Scientist: The target is a symmetrical bis(5'-nucleosyl)-tetraphosphatase from Bacillota, possibly one domain of it: MNLETLKSQVKQQLPSKRYNHTLGVVATSEQLAKRYNASVESAQIAALLHDIAKYLPNDLLKEKLESAKETDYLNYSPLVWHAPVGAIVAKETYQIKDSDILNAIKYHTTGKAAMTTLEKIVFLADYIEPNRTQPGVEEIRELATKDLDVAVAQTLANTVAYLSSKGKGDIHPDTLAAYEYYRQYL

The starting binder is a nanobody, numbered sequentially along its chain: QVQLQESGGGLVQAGGSLRLSCAASGSLSSFLYVGWYRQAPGKEREQVAGITRGGLTFYADSVKGRFTISRDNDTVYLQMNSLKPEDTAVYYCAALEDTDEDYGNHMTYWGQGTQVTVSS

Predicted complex (target, then binder):
Amino acid sequence: MNLETLKSQVKQQLPSKRYNHTLGVVATSEQLAKRYNASVESAQIAALLHDIAKYLPNDLLKEKLESAKETDYLNYSPLVWHAPVGAIVAKETYQIKDSDILNAIKYHTTGKAAMTTLEKIVFLADYIEPNRTQPGVEEIRELATKDLDVAVAQTLANTVAYLSSKGKGDIHPDTLAAYEYYRQYL
Amino acid sequence: QVQLQESGGGLVQAGGSLRLSCAASGSLSSFLYVGWYRQAPGKEREQVAGITRGGLTFYADSVKGRFTISRDNDTVYLQMNSLKPEDTAVYYCAALEDTDEDYGNHMTYWGQGTQVTVSS
């Protein structure tokens, strides 16, 4: 399956605004992969599929997590459920077998401690792609041109601060572990 | 306001087949996801099948290999083969509207339901 075929398939699964975001993540992940010596093809595939499960209904997301024995996610916000289910869909529907690609999809929302280069790229690209306008994003785009780990660390710091300030319940433990791991670079 | 209308329910012997249809007052092609749910007496409503706008399909384990969901621009279908008495339920069509609302992955519209009764 070539990249243009995959783009067409993903376009049909997502609202137009979300697909535009996805193309931004693909382009950003490509640039980061070139800069940081990761597979450009793997980065493009992971980025293209990262939100593939975002618009599936919550009861289906829950069933997929239960069947995969990933029930720990169910203790946290439904906002984090689409990433691990997206990895399941990428494997089952899109025949992705590369575990680095699948894990880049799985952890793209929460991050995790000691991410691979590909995992860091997709996590960061999701936060900084050109359509993003949240406060602080321009500073992280600048860091991304210089040091991948510093950019990831600052992204995690901003994310933890945001989630804490909004009182949105418990932050997923992978995000907290990622922040603890990466804050050494700040 | 979109209304969903199911049809094709009825009484059938075990081992038989039925085909359910779901039509909307507008086009179904604009919805991100259309699902078939069922509710038996005294049980919670459960999803049995669903289809995305892009044609990806999902099935409950209890119906895999027996039920097939499909769609055209106007209608979503549920082909139910090898029916069992435990498939007896009211079947509902539900649709997820394409919206920018935060956390809006709950089904937006529900049909009135159609009864399926499978006798032994």

Where do they meet?

Colleague: Every structure and every statement about binding here comes from modelling, not measurement. The site spans target residues 11 to 18 and 54 to 64, plus T93 and Y94. The nanobody's Y33 and F58 rest against a hydrophobic patch formed by the target's L56, P57 and L60. Around it, the binder's T52 hydrogen-bonds to target Q13, its framework Y37 and Q47 to target D59, and its N105 to the target backbone.

Scientist: With that as the baseline, what does H106→Y in CDR3 do?

Colleague: Predicted binding is essentially unchanged. Histidine only grazes the target's N58, and tyrosine does the same, so the larger ring finds no new partner. The baseline stays.

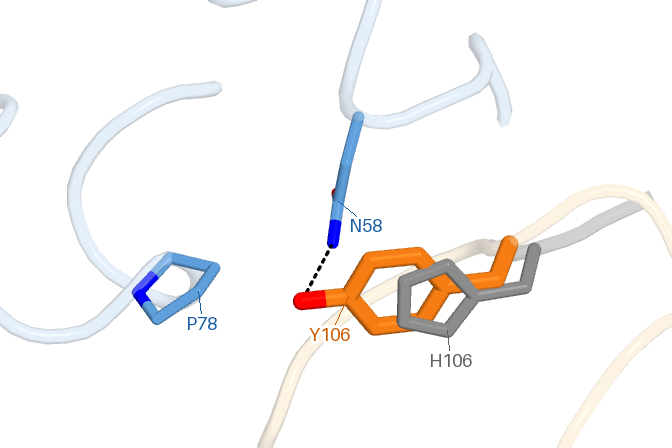
Binder swap H106→Y near target N58 and P78, with the old side chain in gray, the new one in orange and target residues in blue. These views use one predicted model apiece and draw its polar contacts as dashes; the text counts only contacts that most of the models share.

Scientist: What about L56→R in the binder's CDR2 together with N105→P in CDR3?

Colleague: The pair is predicted to destabilize the complex severely, and no reliable pose emerges. Binder L56 lies against target Q13, T93 and Y94, while N105 hydrogen-bonds to the backbone of target K54, L56 and N58. Arginine puts a charge in place of a greasy contact, and proline lacks both the side-chain amide and the backbone NH. Either could be responsible, and neither is kept.

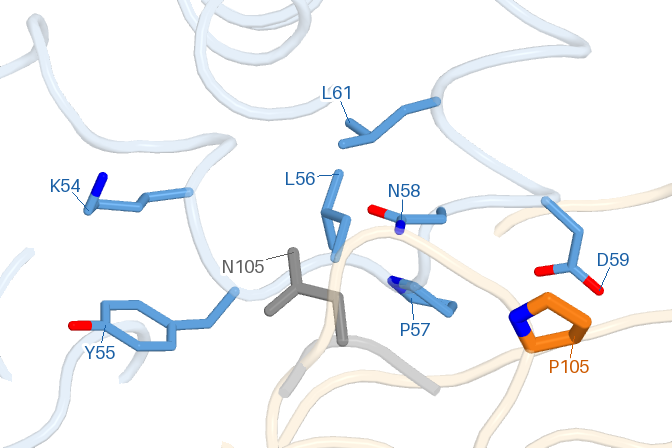
Binder swap N105→P, laid onto the earlier design's pose, beside target residues K54 to D59 and L61.

Scientist: And T52→R in CDR2?

Colleague: That variant is predicted to bind far more weakly, with no convincing placement on the target. Threonine makes a hydrogen bond to target Q13 from a short side chain. Arginine can donate hydrogen bonds too, but is probably too long for this spot, so threonine stays.

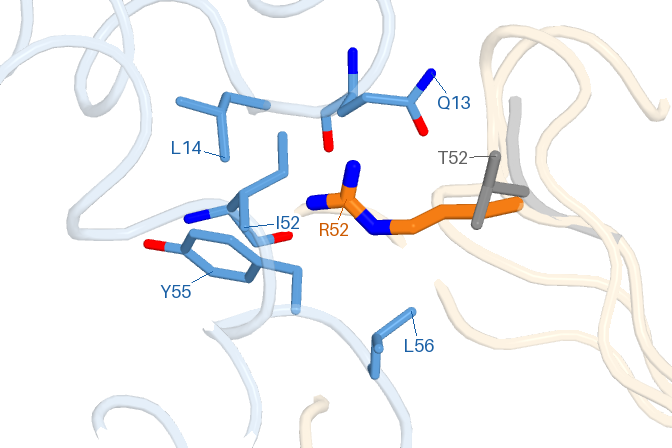
Binder swap T52→R, laid onto the earlier design's pose, near target Q13, L14, Y55 and L56.

Scientist: How does L32→F in CDR1 fare?

Colleague: It leaves the predicted stability about where it was. Leucine touches target P15 and Y55, whereas phenylalanine touches only P15. The position seems to tolerate a larger hydrophobe without profiting from it, and the baseline keeps leucine.

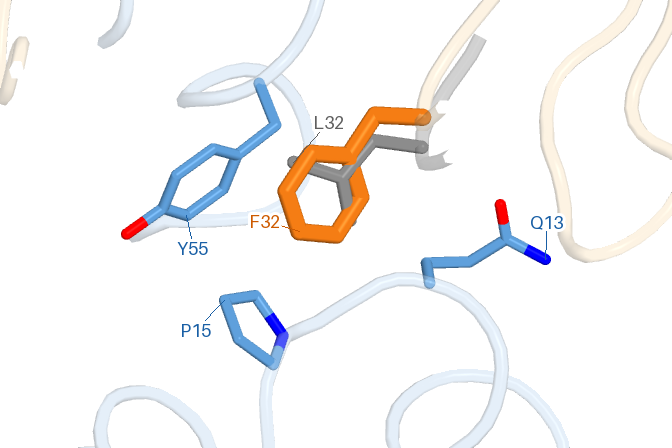
Binder swap L32→F beside target Q13, P15 and Y55.

Scientist: What happens with E101→D in CDR3?

Colleague: It is predicted to stabilize the complex, and becomes the baseline. Neither residue has a lasting contact with the target, and binder N105 even loses its packing against target P57, so the contacts don't explain the gain. Aspartate keeps the charge on a shorter side chain and might influence the loop's shape, but that is a guess.

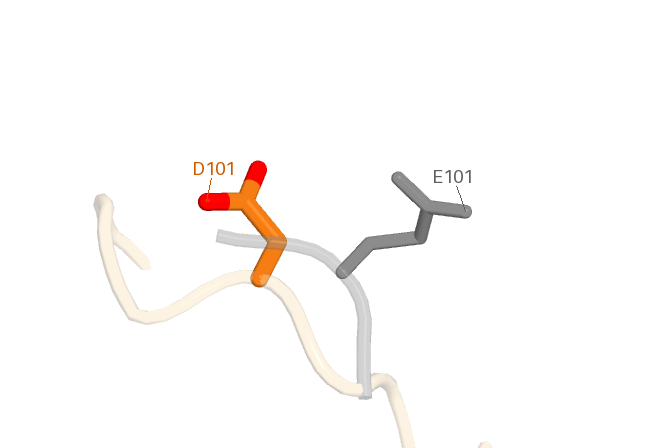
Binder swap E101→D, with no target residue close enough to be drawn.

Scientist: What does the binder's F58→R do in CDR2?

Colleague: The prediction is much weaker binding, without a dependable pose. Phenylalanine covers target L56, L60 and K64. Arginine would bring a positive charge to two leucines and a lysine, which is likely a poor substitute for a nonpolar ring. The swap is dropped.

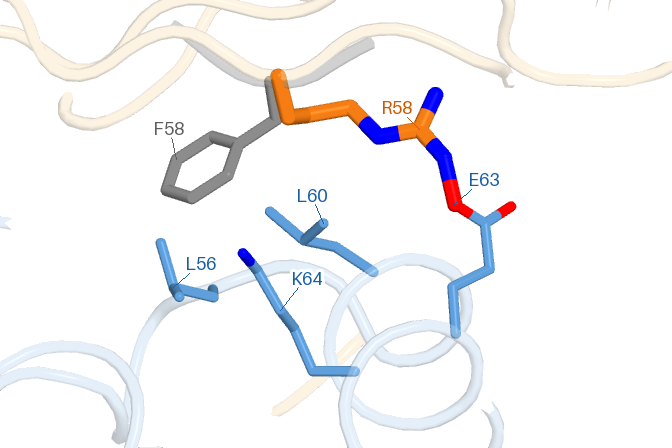
Binder swap F58→R near target L56, L60, E63 and K64.

Scientist: And Y33→F in CDR1?

Colleague: This is predicted to destabilize the complex. Both rings sit on target L56, P57 and L60, and the variant even adds packing between binder Q47 and target L60, and between binder N105 and target L56. Only the hydroxyl is missing, which suggests it matters, though the contacts don't show how. Tyrosine stays.

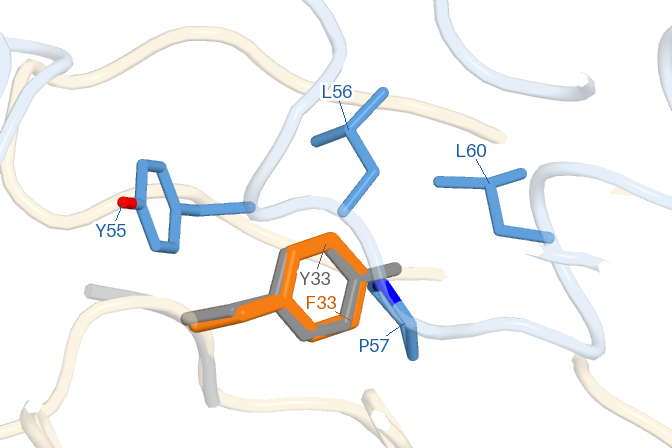
Binder swap Y33→F against target Y55, L56, P57 and L60.

Scientist: How about the binder's F58→L?

Colleague: It is predicted to bind much more weakly. Leucine still reaches target L56 and L60, but not K64. Binder T52 gains packing on target Q13, yet the hydrogen bonds from binder Q47 to target D59 and from binder N105 to target N58 disappear. Being hydrophobic is apparently not enough, and the ring's breadth may help seat the whole nanobody. The baseline holds.

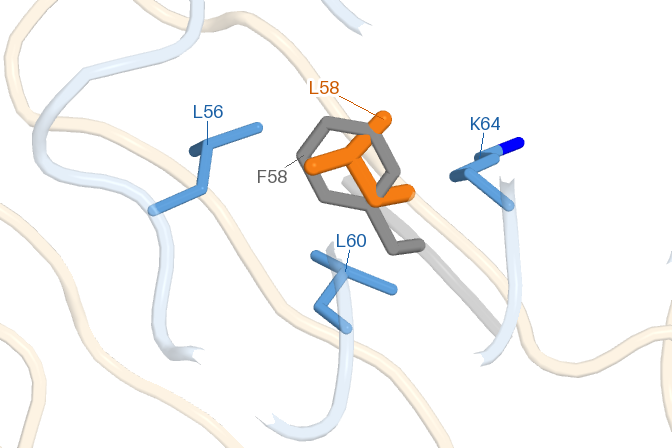
Binder swap F58→L beside target L56, L60 and K64.

Scientist: What if the binder takes L32→I and F58→S together?

Colleague: They are predicted to destabilize the complex greatly, and the model settles on no trustworthy pose. Isoleucine changes the shape presented to target P15 and Y55, while serine removes the ring covering target L56, L60 and K64. The other swaps at 58 make serine the likelier cause, but this variant can't separate them. Both are discarded.

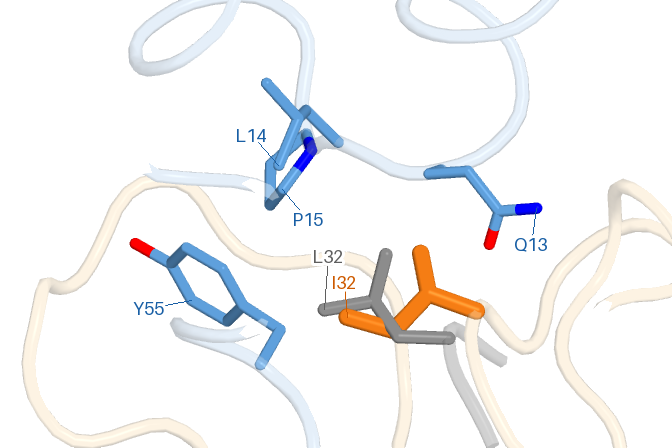
Binder swap L32→I near target Q13, L14, P15 and Y55.

Scientist: And Y33→K with G55→R, in CDR1 and CDR2?

Colleague: Far weaker binding is predicted, again with the placement unresolved. Lysine replaces the ring on target L56, P57 and L60 with a flexible, charged chain. Arginine adds bulk and charge where glycine only brushes target Q13, and could strain the turn. Either might do the damage, and the baseline is unchanged.

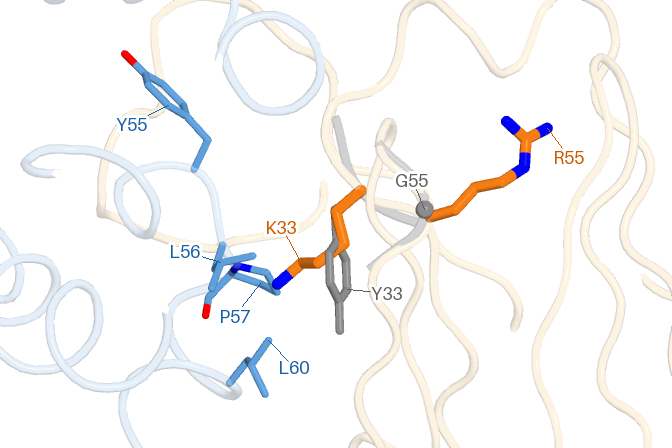
Binder swaps Y33→K and G55→R, laid onto the earlier design's pose, with target Y55, L56, P57 and L60.

Scientist: What comes of Y33→W with Y103→I, in CDR1 and CDR3?

Colleague: The variant is predicted to bind more weakly. Tryptophan keeps the contacts with target L56, P57 and L60, but isoleucine loses the one Y103 makes with target L79. Binder Y37 also lets go of target D59, and binder Q47 shifts its hydrogen bond to that residue's backbone while packing against it and L60. The larger ring may be displacing the framework, though the swaps aren't separated. Neither carries forward.

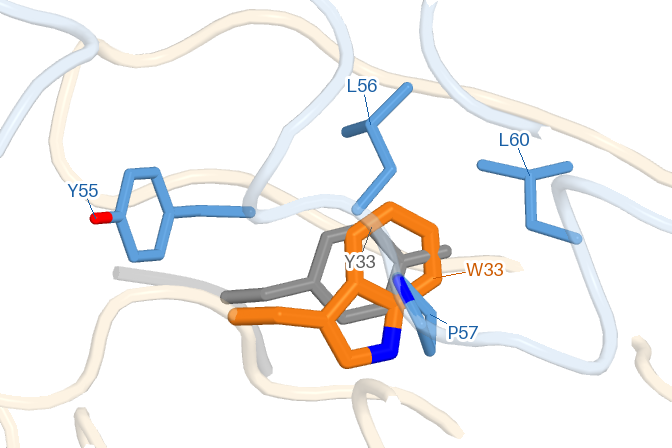
Binder swap Y33→W against target Y55, L56, P57 and L60.

Scientist: How do Y33→Q and the CDR3 swap L96→K fare together?

Colleague: They are predicted to destabilize the complex heavily, leaving no credible pose. Glutamine takes the aromatic face off the hydrophobic patch, and lysine puts a charge where leucine skims target Y55 and P57. Both make a largely nonpolar contact more polar, a plausible cause that can't be assigned to either alone. The baseline stands.

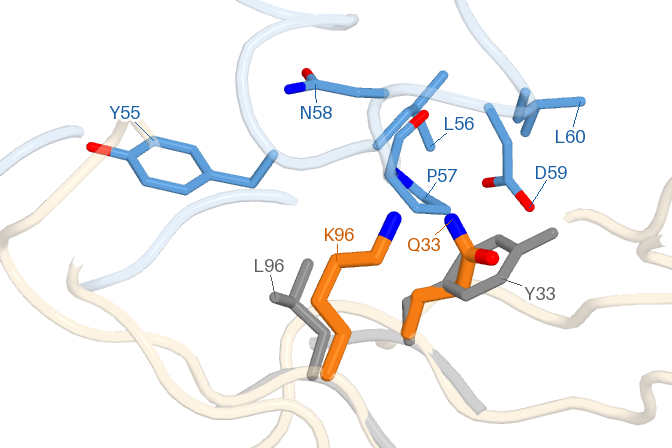
Binder swaps Y33→Q and L96→K, laid onto the earlier design's pose, beside target residues Y55 to L60.

Scientist: What about the binder's L56→I?

Colleague: Predicted binding stays about level. In the current baseline, leucine contacts target Q13 and T93, and isoleucine reaches Y94 as well. A hydrogen bond also appears between binder D102 and target Y55. These additions bring no clear gain, so the swap isn't adopted.

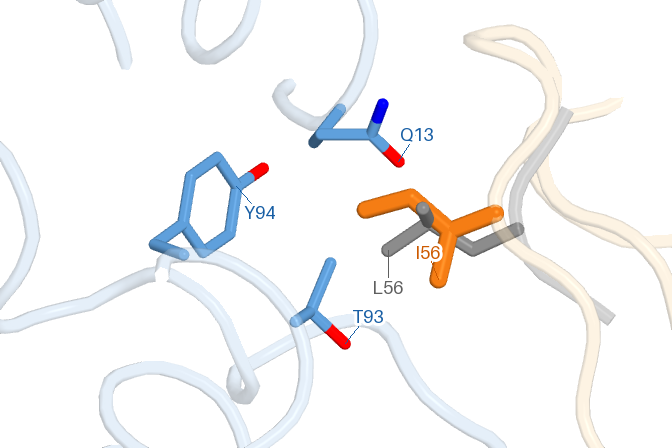
Binder swap L56→I beside target Q13, T93 and Y94.

Scientist: And the binder's L56→I combined with H106→E?

Colleague: This variant is predicted to bind more tightly, and both swaps enter the baseline. Isoleucine again reaches target Y94, and binder D102 again bonds to target Y55. What is new is that E106 hydrogen-bonds to target N58, which histidine only grazed, and binder D100 settles against target K17. Since isoleucine alone makes no clear difference, glutamate appears to supply the gain, at least alongside it. Its carboxylate is a good acceptor for an asparagine's amide.

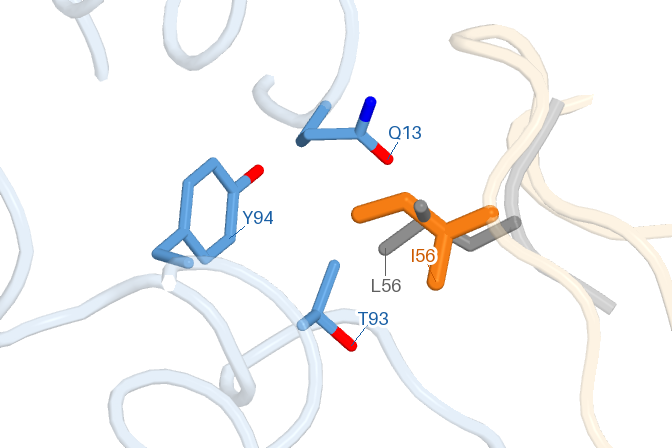
Binder swap L56→I, in the variant that also carries H106→E, beside target Q13, T93 and Y94.

Scientist: What does the binder's F58→L do on this baseline?

Colleague: It is predicted to destabilize the complex sharply. Phenylalanine here spans target L56, L60, K64 and V89, while leucine keeps only L60. A similar penalty on two backgrounds strengthens the inference that this spot needs a broad ring, so phenylalanine stays.

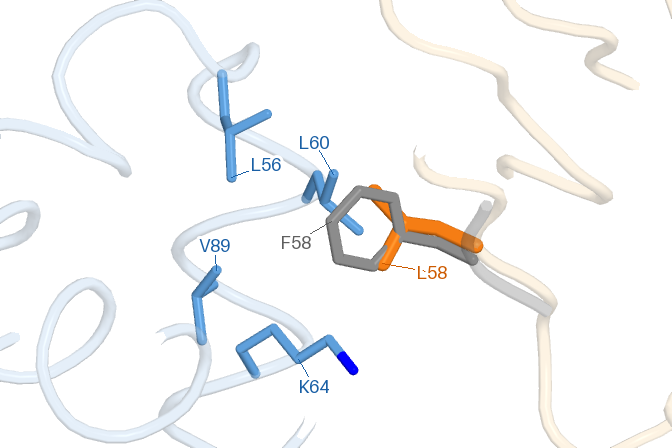
Binder swap F58→L near target L56, L60, K64 and V89.

Scientist: And L96→I in CDR3?

Colleague: That is predicted to stabilize the complex, and it joins the baseline. Leucine makes only glancing contact with target Y55, whereas isoleucine packs against target P57. Binder L32 also gains target L14, although the bond from binder D102 to target Y55 is lost. Branching closer to the backbone probably puts nonpolar bulk where the proline ring can meet it.

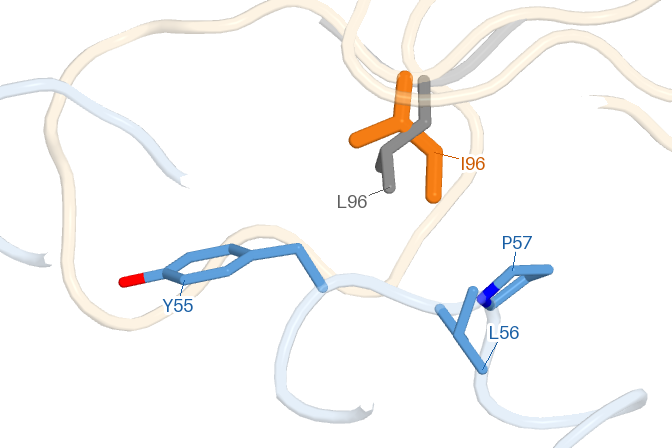
Binder swap L96→I beside target Y55, L56 and P57.

Scientist: Which design is best overall?

Colleague: The one carrying L56→I, L96→I, E101→D and H106→E. It is predicted to bind far more tightly than the start, with a confidently modelled interface: QVQLQESGGGLVQAGGSLRLSCAASGSLSSFLYVGWYRQAPGKEREQVAGITRGGITFYADSVKGRFTISRDNDTVYLQMNSLKPEDTAVYYCAAIEDTDDDYGNEMTYWGQGTQVTVSS

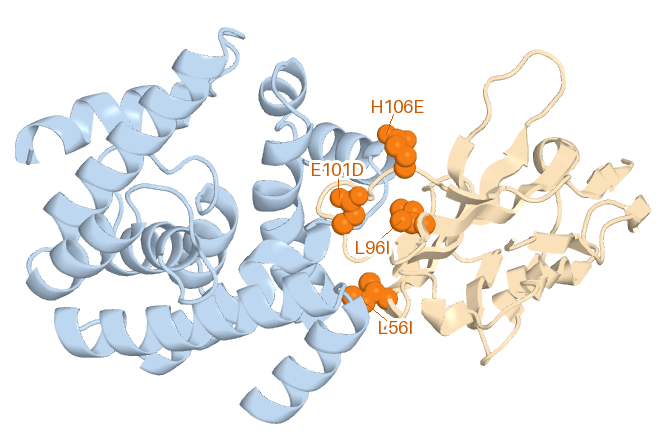
The whole final complex, with the target in pale blue, the binder in pale orange and side chains that differ from the start as orange spheres.

Scientist: So what does this target want from a binder?

Colleague: The predictions favor nonpolar cover for the target's L56, P57 and L60: tyrosine at binder position 33, phenylalanine at 58 and isoleucine at 96, with M107 alongside. Binder position 32 accepts leucine or phenylalanine, and 56 accepts leucine or isoleucine.

Around that core, they favor polar partners of the right reach. Binder T52 meets target Q13, Y37 and Q47 meet target D59, and R53 and N105 hold the target backbone. Acidic CDR3 residues suit the edge, where E106 bonds to target N58, D100 bonds to the backbone of target S16 and K17, and D102 forms a salt bridge with target R18. Aspartate is also preferred at binder 101, for reasons that remain unclear.

The predictions argue against shrinking or charging the binder's F58, removing Y33's hydroxyl, or putting arginine at 52. Variants that bring polar or charged side chains onto the hydrophobic patch all fare badly, though most carry a second swap that could share the blame.